# Weighing edits to a minibinder for antibiotic biosynthesis monooxygenase

The target is a bacterial antibiotic biosynthesis monooxygenase.

Target sequence: MSKVEHHSRNSEREVMLVISIQTIPGKGHEQIAAYEKLAPLVRAEQGCLQYDLHSVVGDENRFVLIERWASTEALATHDVTPHMIAADAHSPSFRVAPARVLQLVPDSLA

Starting binder sequence: QAPPNWVYIITVKLEEGDEFTREEAEEMAEEAARELIRAGLGYPLVYATVYGPWNNVLHQARIKASDVPQ

Here is the predicted structure of the unmutated complex.
Amino acid sequence: MSKVEHHSRNSEREVMLVISIQTIPGKGHEQIAAYEKLAPLVRAEQGCLQYDLHSVVGDENRFVLIERWASTEALATHDVTPHMIAADAHSPSFRVAPARVLQLVPDSLA
Amino acid sequence: QAPPNWVYIITVKLEEGDEFTREEAEEMAEEAARELIRAGLGYPLVYATVYGPWNNVLHQARIKASDVPQ
């Protein structure tokens, strides 16, 4: 039971993901190549607002991927597309550890 | 009661060395979703999601409150 986590969110608000990636030393180019192949497919998905990979200044093996999705349903559908399933099966071959994912919602002060 | 247009998300993370299988994790997540719906909190939709050790989605079920017997 401690393995079961609970969350809730507004299904009509956009969702932003900040994904921290560290590749095996010398394999940063594989992360870039994987992104270049994947990005056109992801950007064509319904509800994809942003899908951008960034290199970290001063570290050729670190990246940040920024994703924005129009809704919870869009993100949920994205996660189970054939191209994401295939990409996720491949990424352990060039990453040192699981990507760290922050899921964010817009902060509103008023 | 849940705010309008909110969804509930239940996750189970499958980690290396866990004593339960992927199939057991799927059932844990789906049963927790059904329990939440039966508790009557008013969420119309619950996602039951299993993540693998690499933070990838291994399983996702969309469980509608209307599909769960009271």
């Amino acid at each position: 039971m401690s393995k079961v986590e609970h969350h809730s969110r507004n299904s009509e608000r956009e969702v932003m993901l900040v994904i921290s990636i560290q590749t095996i030393p010398g394999k940063g180019h594989e992360q870039i190549a994987a992104y270049e192949k994947l990005a056109p497919l992801v950007r064509a998905e319904q509800g994809c607002l942003q899908y951008d990979l960034h290199s970290v200044v001063g570290d050729e093996n670190r990246f940040v991927l920024i994703e924005r999705w129009a809704s919870t349903e869009a993100l949920a559908t994205h996660d189970v597309t054939p191209h994401m399933i295939a990409a996720d099966a491949h990424s352990p071959s060039f990453r040192v550890a699981p990507a760290r994912v922050l899921q964010l919602v817009p902060d509103s002060l008023a | 009661q849940a705010p309008p247009n909110w969804v509930y998300i239940i996750t189970v993370k499958l980690e290396e060395g866990d004593e339960f299988t992927r199939e057991e994790a799927e059932e844990m997540a789906e049963e927790a979703a059904r329990e939440l719906i039966r508790a009557g909190l008013g969420y119309p939709l619950v996602y039951a999601t299993v993540y693998g050790p690499w933070n990838n989605v291994l399983h996702q079920a969309r469980i509608k409150a209307s599909d769960v017997p009271q």

Every structure and every judgment about binding here comes from computation, and none from experiment.

## 1. p.Trp54Gln

Binder Trp54 sits in a loop and rests against target Pro92, Val96, Ala97 and Pro98. What happens when glutamine takes its place?

Result: The calculation disfavors this mutant, and the starting design remains the parent sequence. No reliable bound arrangement emerges. A flexible amide is probably a poor substitute for a broad ring on this largely nonpolar patch.

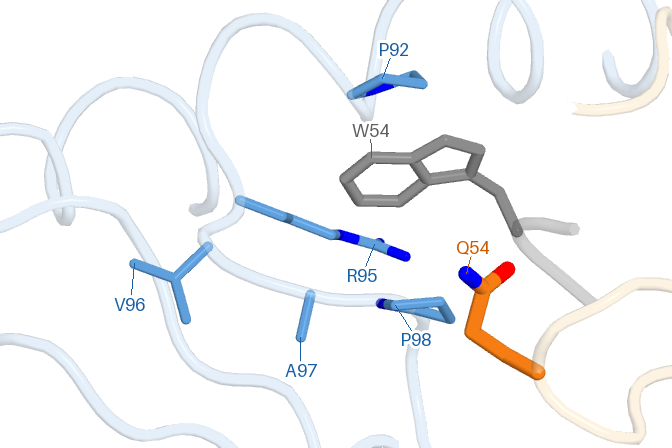
The p.Trp54Gln edit is overlaid on the parent pose, with the old side chain gray, the new one orange, and target Pro92 and Arg95 through Pro98 blue. These views use one predicted model apiece and draw its polar contacts as dashes; the text counts only contacts that most of the models share.

## 2. p.Tyr8Asn + p.Gln60Arg

Tyr8, in the binder's first strand, hydrogen-bonds to target His6 and touches Ser8. Gln60, in its third strand, bonds to the backbone of target Ala76. How do asparagine and arginine compare?

Result: The pair is disfavored and cannot be placed with confidence. Losing the ring or adding a long, charged side chain could each be responsible.

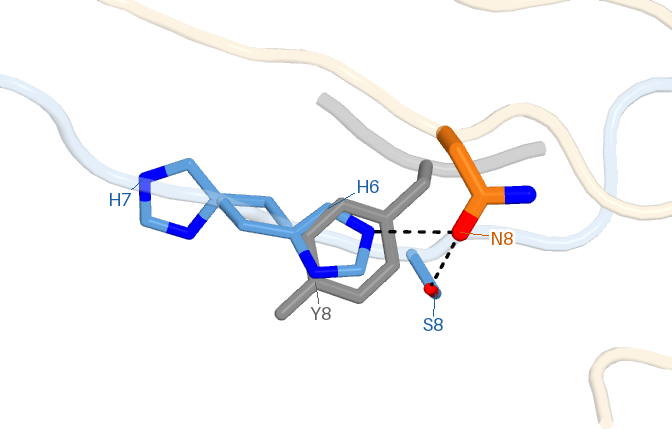
The p.Tyr8Asn edit appears beside target His6, His7 and Ser8.

## 3. p.Ala32Pro

Ala32 lies in the binder's first helix and only grazes target Val4. Does a proline here matter?

Result: This edit is disfavored, and the modelled complex is uncertain. Proline lacks the backbone hydrogen that a helix uses for bonding, so the likely cost is to the binder's own fold.

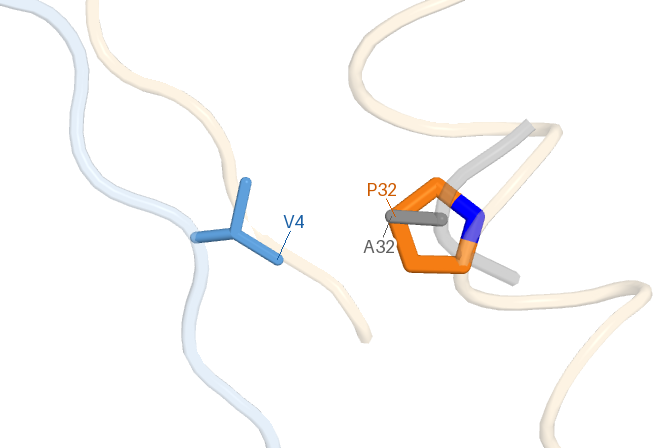
The p.Ala32Pro edit is shown with target Val4.

## 4. p.Ile10Val

Ile10, in the binder's first strand, leans on target His6. What follows from trimming it by one carbon, to valine?

Result: Valine is disfavored, with no dependable placement on the target. Both residues suit a strand, which suggests that isoleucine's extra reach matters for packing.

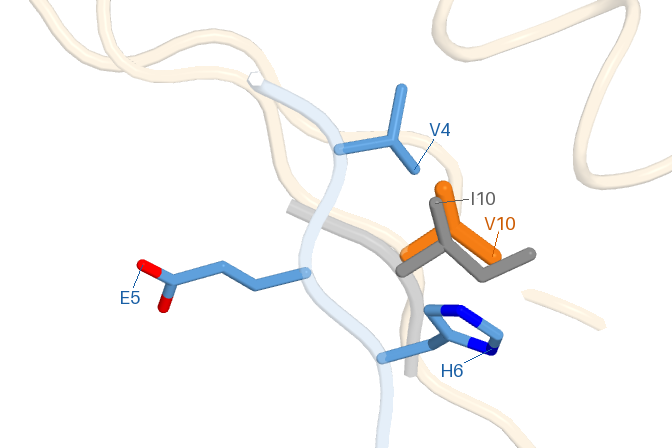
Target Val4, Glu5 and His6 are drawn around p.Ile10Val.

## 5. p.Gln60Arg + p.Arg62Glu

On the binder's third strand, Gln60 contacts target Ala76, while Arg62 forms a salt bridge with target Glu73 and a hydrogen bond with Thr77. What if position 60 becomes positive and position 62 negative?

Result: The calculation disfavors the combination and settles on no clear pose. Glutamate may be repelled by target Glu73, though the edit at 60 could also contribute.

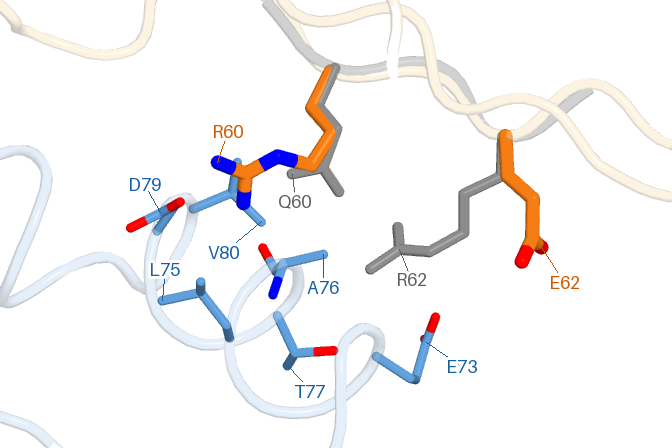
The p.Gln60Arg + p.Arg62Glu mutant is overlaid on the parent pose near target Glu73, Ala76, Thr77 and Val80.

## 6. p.Phe20Met + p.Ser66Lys

Both positions lie in binder loops. Phe20 rests on target Lys3, and Ser66 has no lasting partner on the target. How do methionine and lysine fare?

Result: This mutant is favored and becomes the parent sequence. Met20 still meets target Lys3, Lys66 makes no consistent contact, and binder Met28 now packs against target Val4. A flexible methionine may let the nearby helix settle closer, but neither edit can be credited alone.

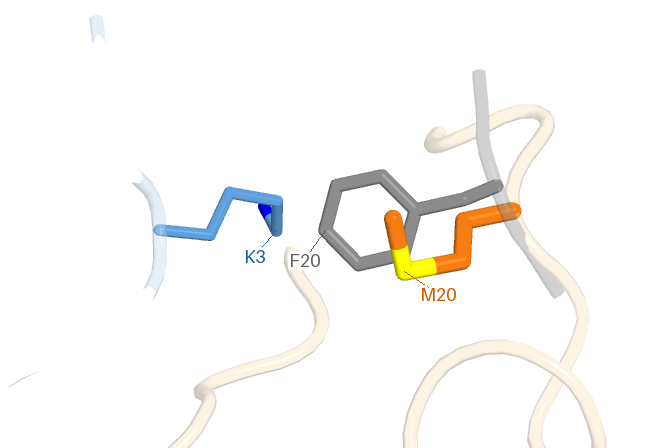
The p.Phe20Met edit is shown next to target Lys3.

## 7. p.Asn5Gln

Binder Asn5, in the loop before the first strand, makes backbone hydrogen bonds with target Ser11 and touches Glu12. What does lengthening it to glutamine do?

Result: The edit is strongly disfavored, leaving no trustworthy pose. Asparagine readily adopts backbone shapes that are harder for glutamine, so it may help this loop line up with the target.

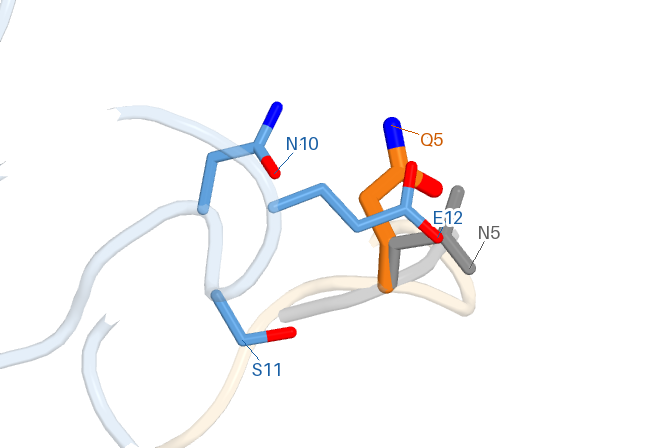
Target Asn10, Ser11 and Glu12 accompany p.Asn5Gln.

## 8. p.Tyr8His

Binder Tyr8 lies against target His6 and Ser8, hydrogen-bonding to the former. How does histidine's smaller ring serve in this strand position?

Result: The calculation favors histidine, which joins the parent sequence. His8 hydrogen-bonds to both target His6 and Ser8, and packs against His6 and His7. A compact ring with polar nitrogens seems to combine packing and bonding well here. Asparagine, tried earlier alongside another edit, offers polarity without a ring.

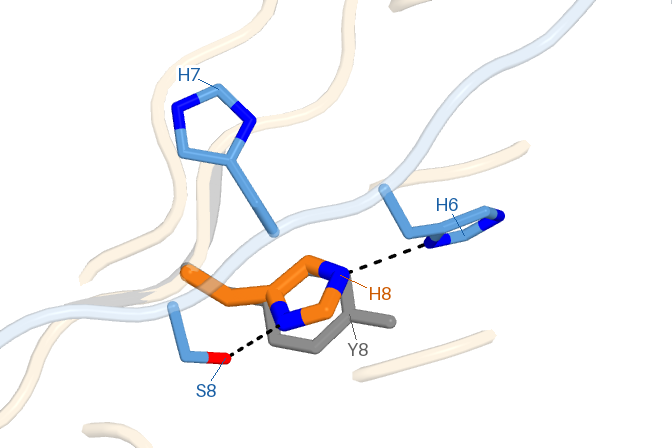
The p.Tyr8His edit is drawn with target His6, His7 and Ser8.

## 9. p.Val7Gln

Val7, in the binder's first strand, pairs its backbone with target Arg9 and touches Ser11. Is glutamine a better neighbor for these polar residues?

Result: Glutamine is heavily disfavored, and the binder's position becomes uncertain. Valine branches close to the backbone, which probably helps hold the extended shape needed for strand pairing.

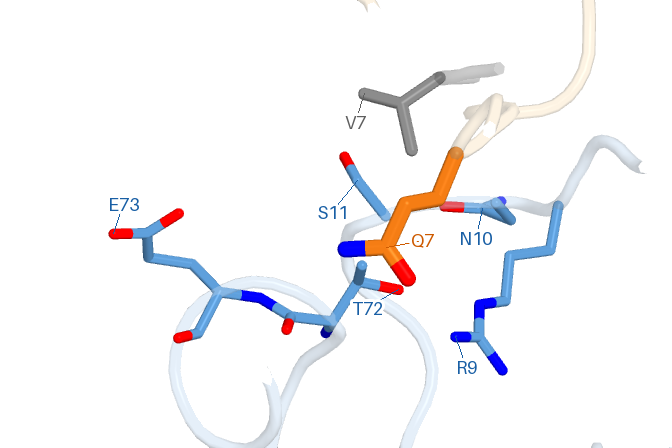
The p.Val7Gln edit is overlaid on the parent pose with target Arg9, Asn10, Ser11, Thr72 and Glu73.

## 10. p.Trp54Ile

In the parent sequence, loop residue Trp54 now covers target Pro92 and Arg95 through Pro98. Can isoleucine, also hydrophobic, do the same job?

Result: The mutant is disfavored by a wide margin and yields no convincing complex. Taken with the glutamine edit, this suggests that the patch needs a large, flat surface as well as nonpolar character.

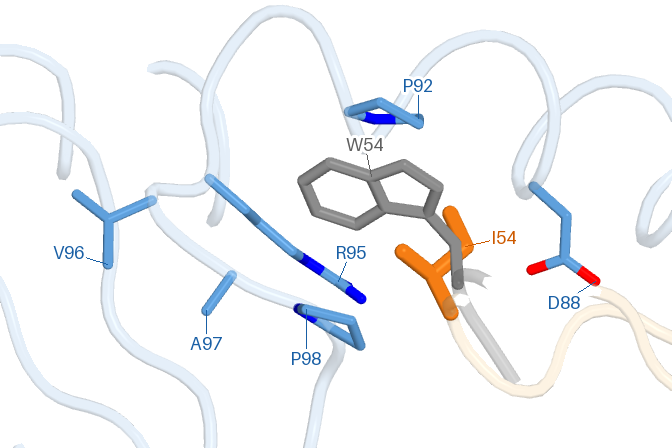
The p.Trp54Ile edit is overlaid on the parent pose beside target Asp88, Pro92 and Arg95 through Pro98.

## 11. p.Trp6Gln + p.Tyr51Lys

Trp6, in the binder's first strand, spans target Ser8, Arg9 and Asn10. Tyr51, in its second, just brushes target Gln103. What if both rings give way to flexible polar side chains?

Result: The calculation strongly disfavors the pair and cannot place it reliably. The broader contact of Trp6 makes its loss the likelier cause, although Tyr51 may support the fold.

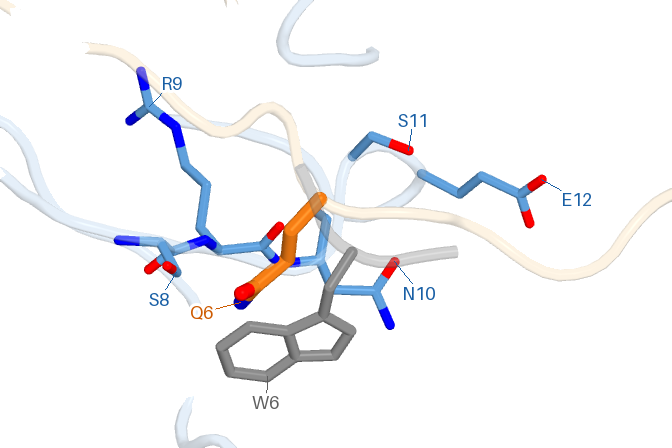
The p.Trp6Gln edit is overlaid on the parent pose along target Ser8 through Glu12.

## 12. p.Ile9Phe

Ile9, in the binder's first strand, pairs its backbone with target His7 and nestles against His7 and Arg9. How does a larger, aromatic side chain fit?

Result: Phenylalanine is strongly disfavored. It keeps the contacts with target His7 but trades Arg9 for Thr72, and binder Asn55 loses its hydrogen bond to the backbone of target Ala99. The added bulk may shift the binder enough to disturb another part of the interface.

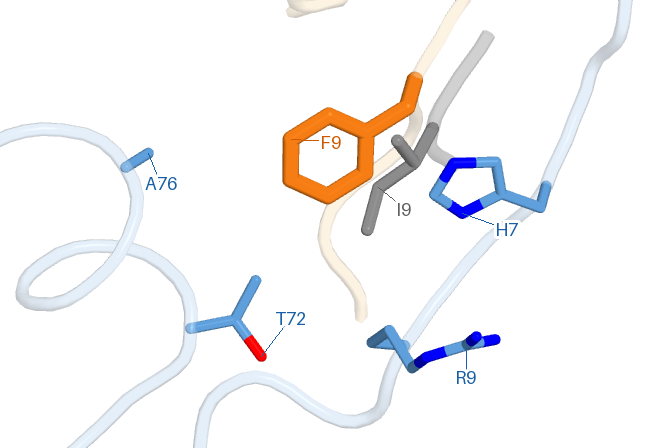
Target His7, Arg9, Thr72 and Ala76 surround p.Ile9Phe.

## 13. p.Leu36Thr

Leu36, in the binder's first helix, makes only glancing contact with target His6. Does a smaller, more polar threonine change anything?

Result: Threonine is favored and is carried into the parent sequence. It too only skims target His6. Elsewhere, binder Ile10 gains packing against target Val4, while binder Val12 loses contact with target Lys3. A small repositioning is possible, but these contacts do not clearly explain the gain.

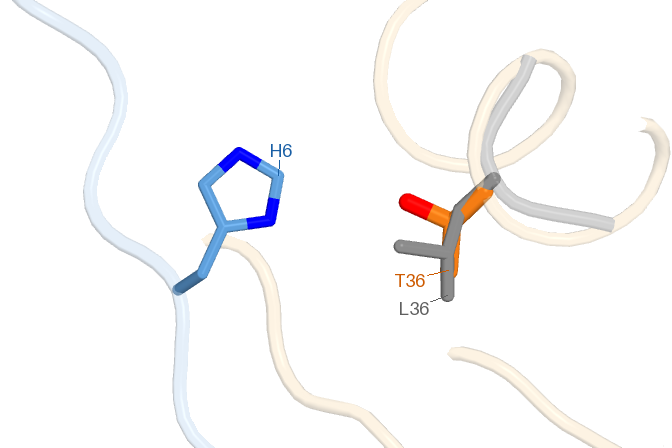
The p.Leu36Thr edit appears with target His6.

## 14. p.Arg62Leu

From the binder's third strand, Arg62 pairs its charge with target Glu73 and hydrogen-bonds to Thr77. What happens with an uncharged leucine?

Result: The calculation disfavors it sharply. Leu62 finds no stable partner, and binder Tyr47 also loses its hydrogen bond to target Glu73. Arginine appears to organize a polar network on this target helix, consistent with the earlier mutant carrying glutamate here.

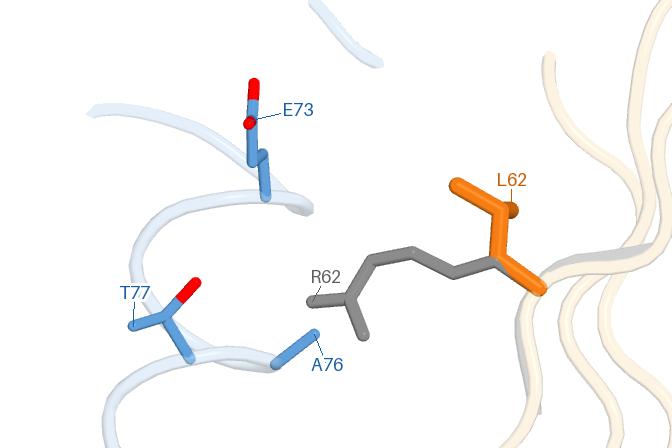
The p.Arg62Leu edit is shown with target Glu73, Ala76 and Thr77.

## 15. p.Trp6Tyr + p.Trp54Tyr

Binder Trp6 lies along target Ser8 through Asn10, and binder Trp54 covers the target patch around Pro92 and Pro98. Can tyrosine fill both roles?

Result: The double edit is strongly disfavored, with no well-defined pose. The smaller rings may cover too little surface, though the cost cannot be divided between the sites.

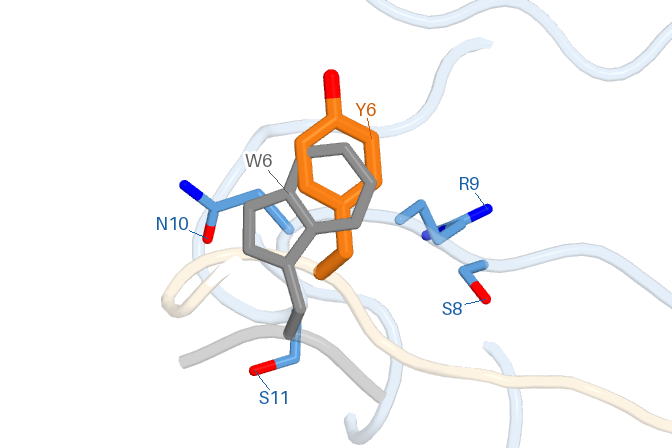
The p.Trp6Tyr edit is overlaid on the parent pose beside target Ser8 through Ser11.

## 16. p.His8Asn + p.Leu14Lys

Binder His8 hydrogen-bonds to target His6, Ser8 and the backbone of His7. Leu14, in a binder loop, has no persistent target contact. Where do asparagine and lysine leave the design?

Result: This mutant is heavily disfavored, and its placement is unresolved. Both mutants carrying Asn8 fall behind, hinting that the ring matters, but neither isolates that edit. Replacing Leu14 could also disturb the binder's internal packing.

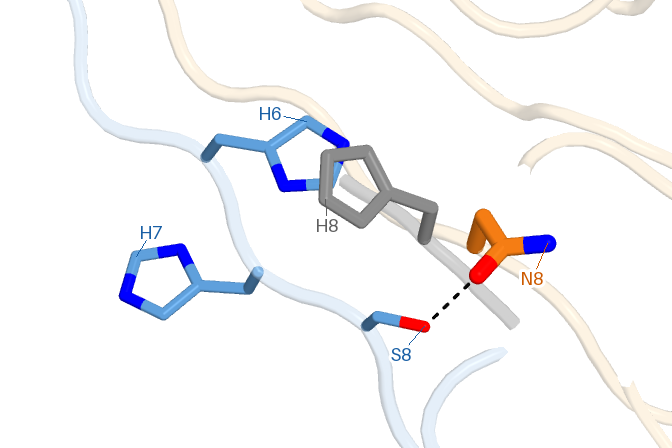
Target His6, His7 and Ser8 are drawn around p.His8Asn.

## What does this target want from a binder?

The best design overall carries p.Tyr8His + p.Phe20Met + p.Leu36Thr + p.Ser66Lys. The calculation favors it greatly over the start and predicts its interface with confidence.

Final binder sequence: QAPPNWVHIITVKLEEGDEMTREEAEEMAEEAARETIRAGLGYPLVYATVYGPWNNVLHQARIKAKDVPQ

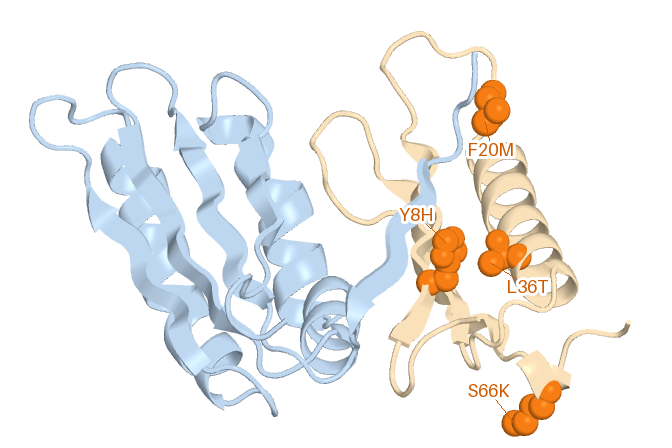
The final complex shows the target in pale blue and the binder in pale orange, with side chains that differ from the start as orange spheres.

The predictions favor a binder whose residues 5 through 11 pair, backbone to backbone, with the target stretch from Ser11 to Glu5. Along that binder segment they prefer a short amide at Asn5, branched side chains at Val7, Ile9 and Ile10, and a compact, hydrogen-bonding ring at His8. A broad ring at Trp6 probably helps too, though it is only edited in combination.

Beyond the strand, they favor the large aromatic face of binder Trp54 on the target loop around Pro92 and Pro98, and the positive charge of binder Arg62, alongside Tyr47, at target Glu73. At the binder's margins, Thr36 is favored for unclear reasons, and Met20 and Lys66 are supported only as a pair.

The predictions argue against shrinking binder Trp54 or Ile10, enlarging Ile9 to phenylalanine, putting glutamine at position 5 or 7, removing the positive charge at 62, or placing proline in the helix at 32.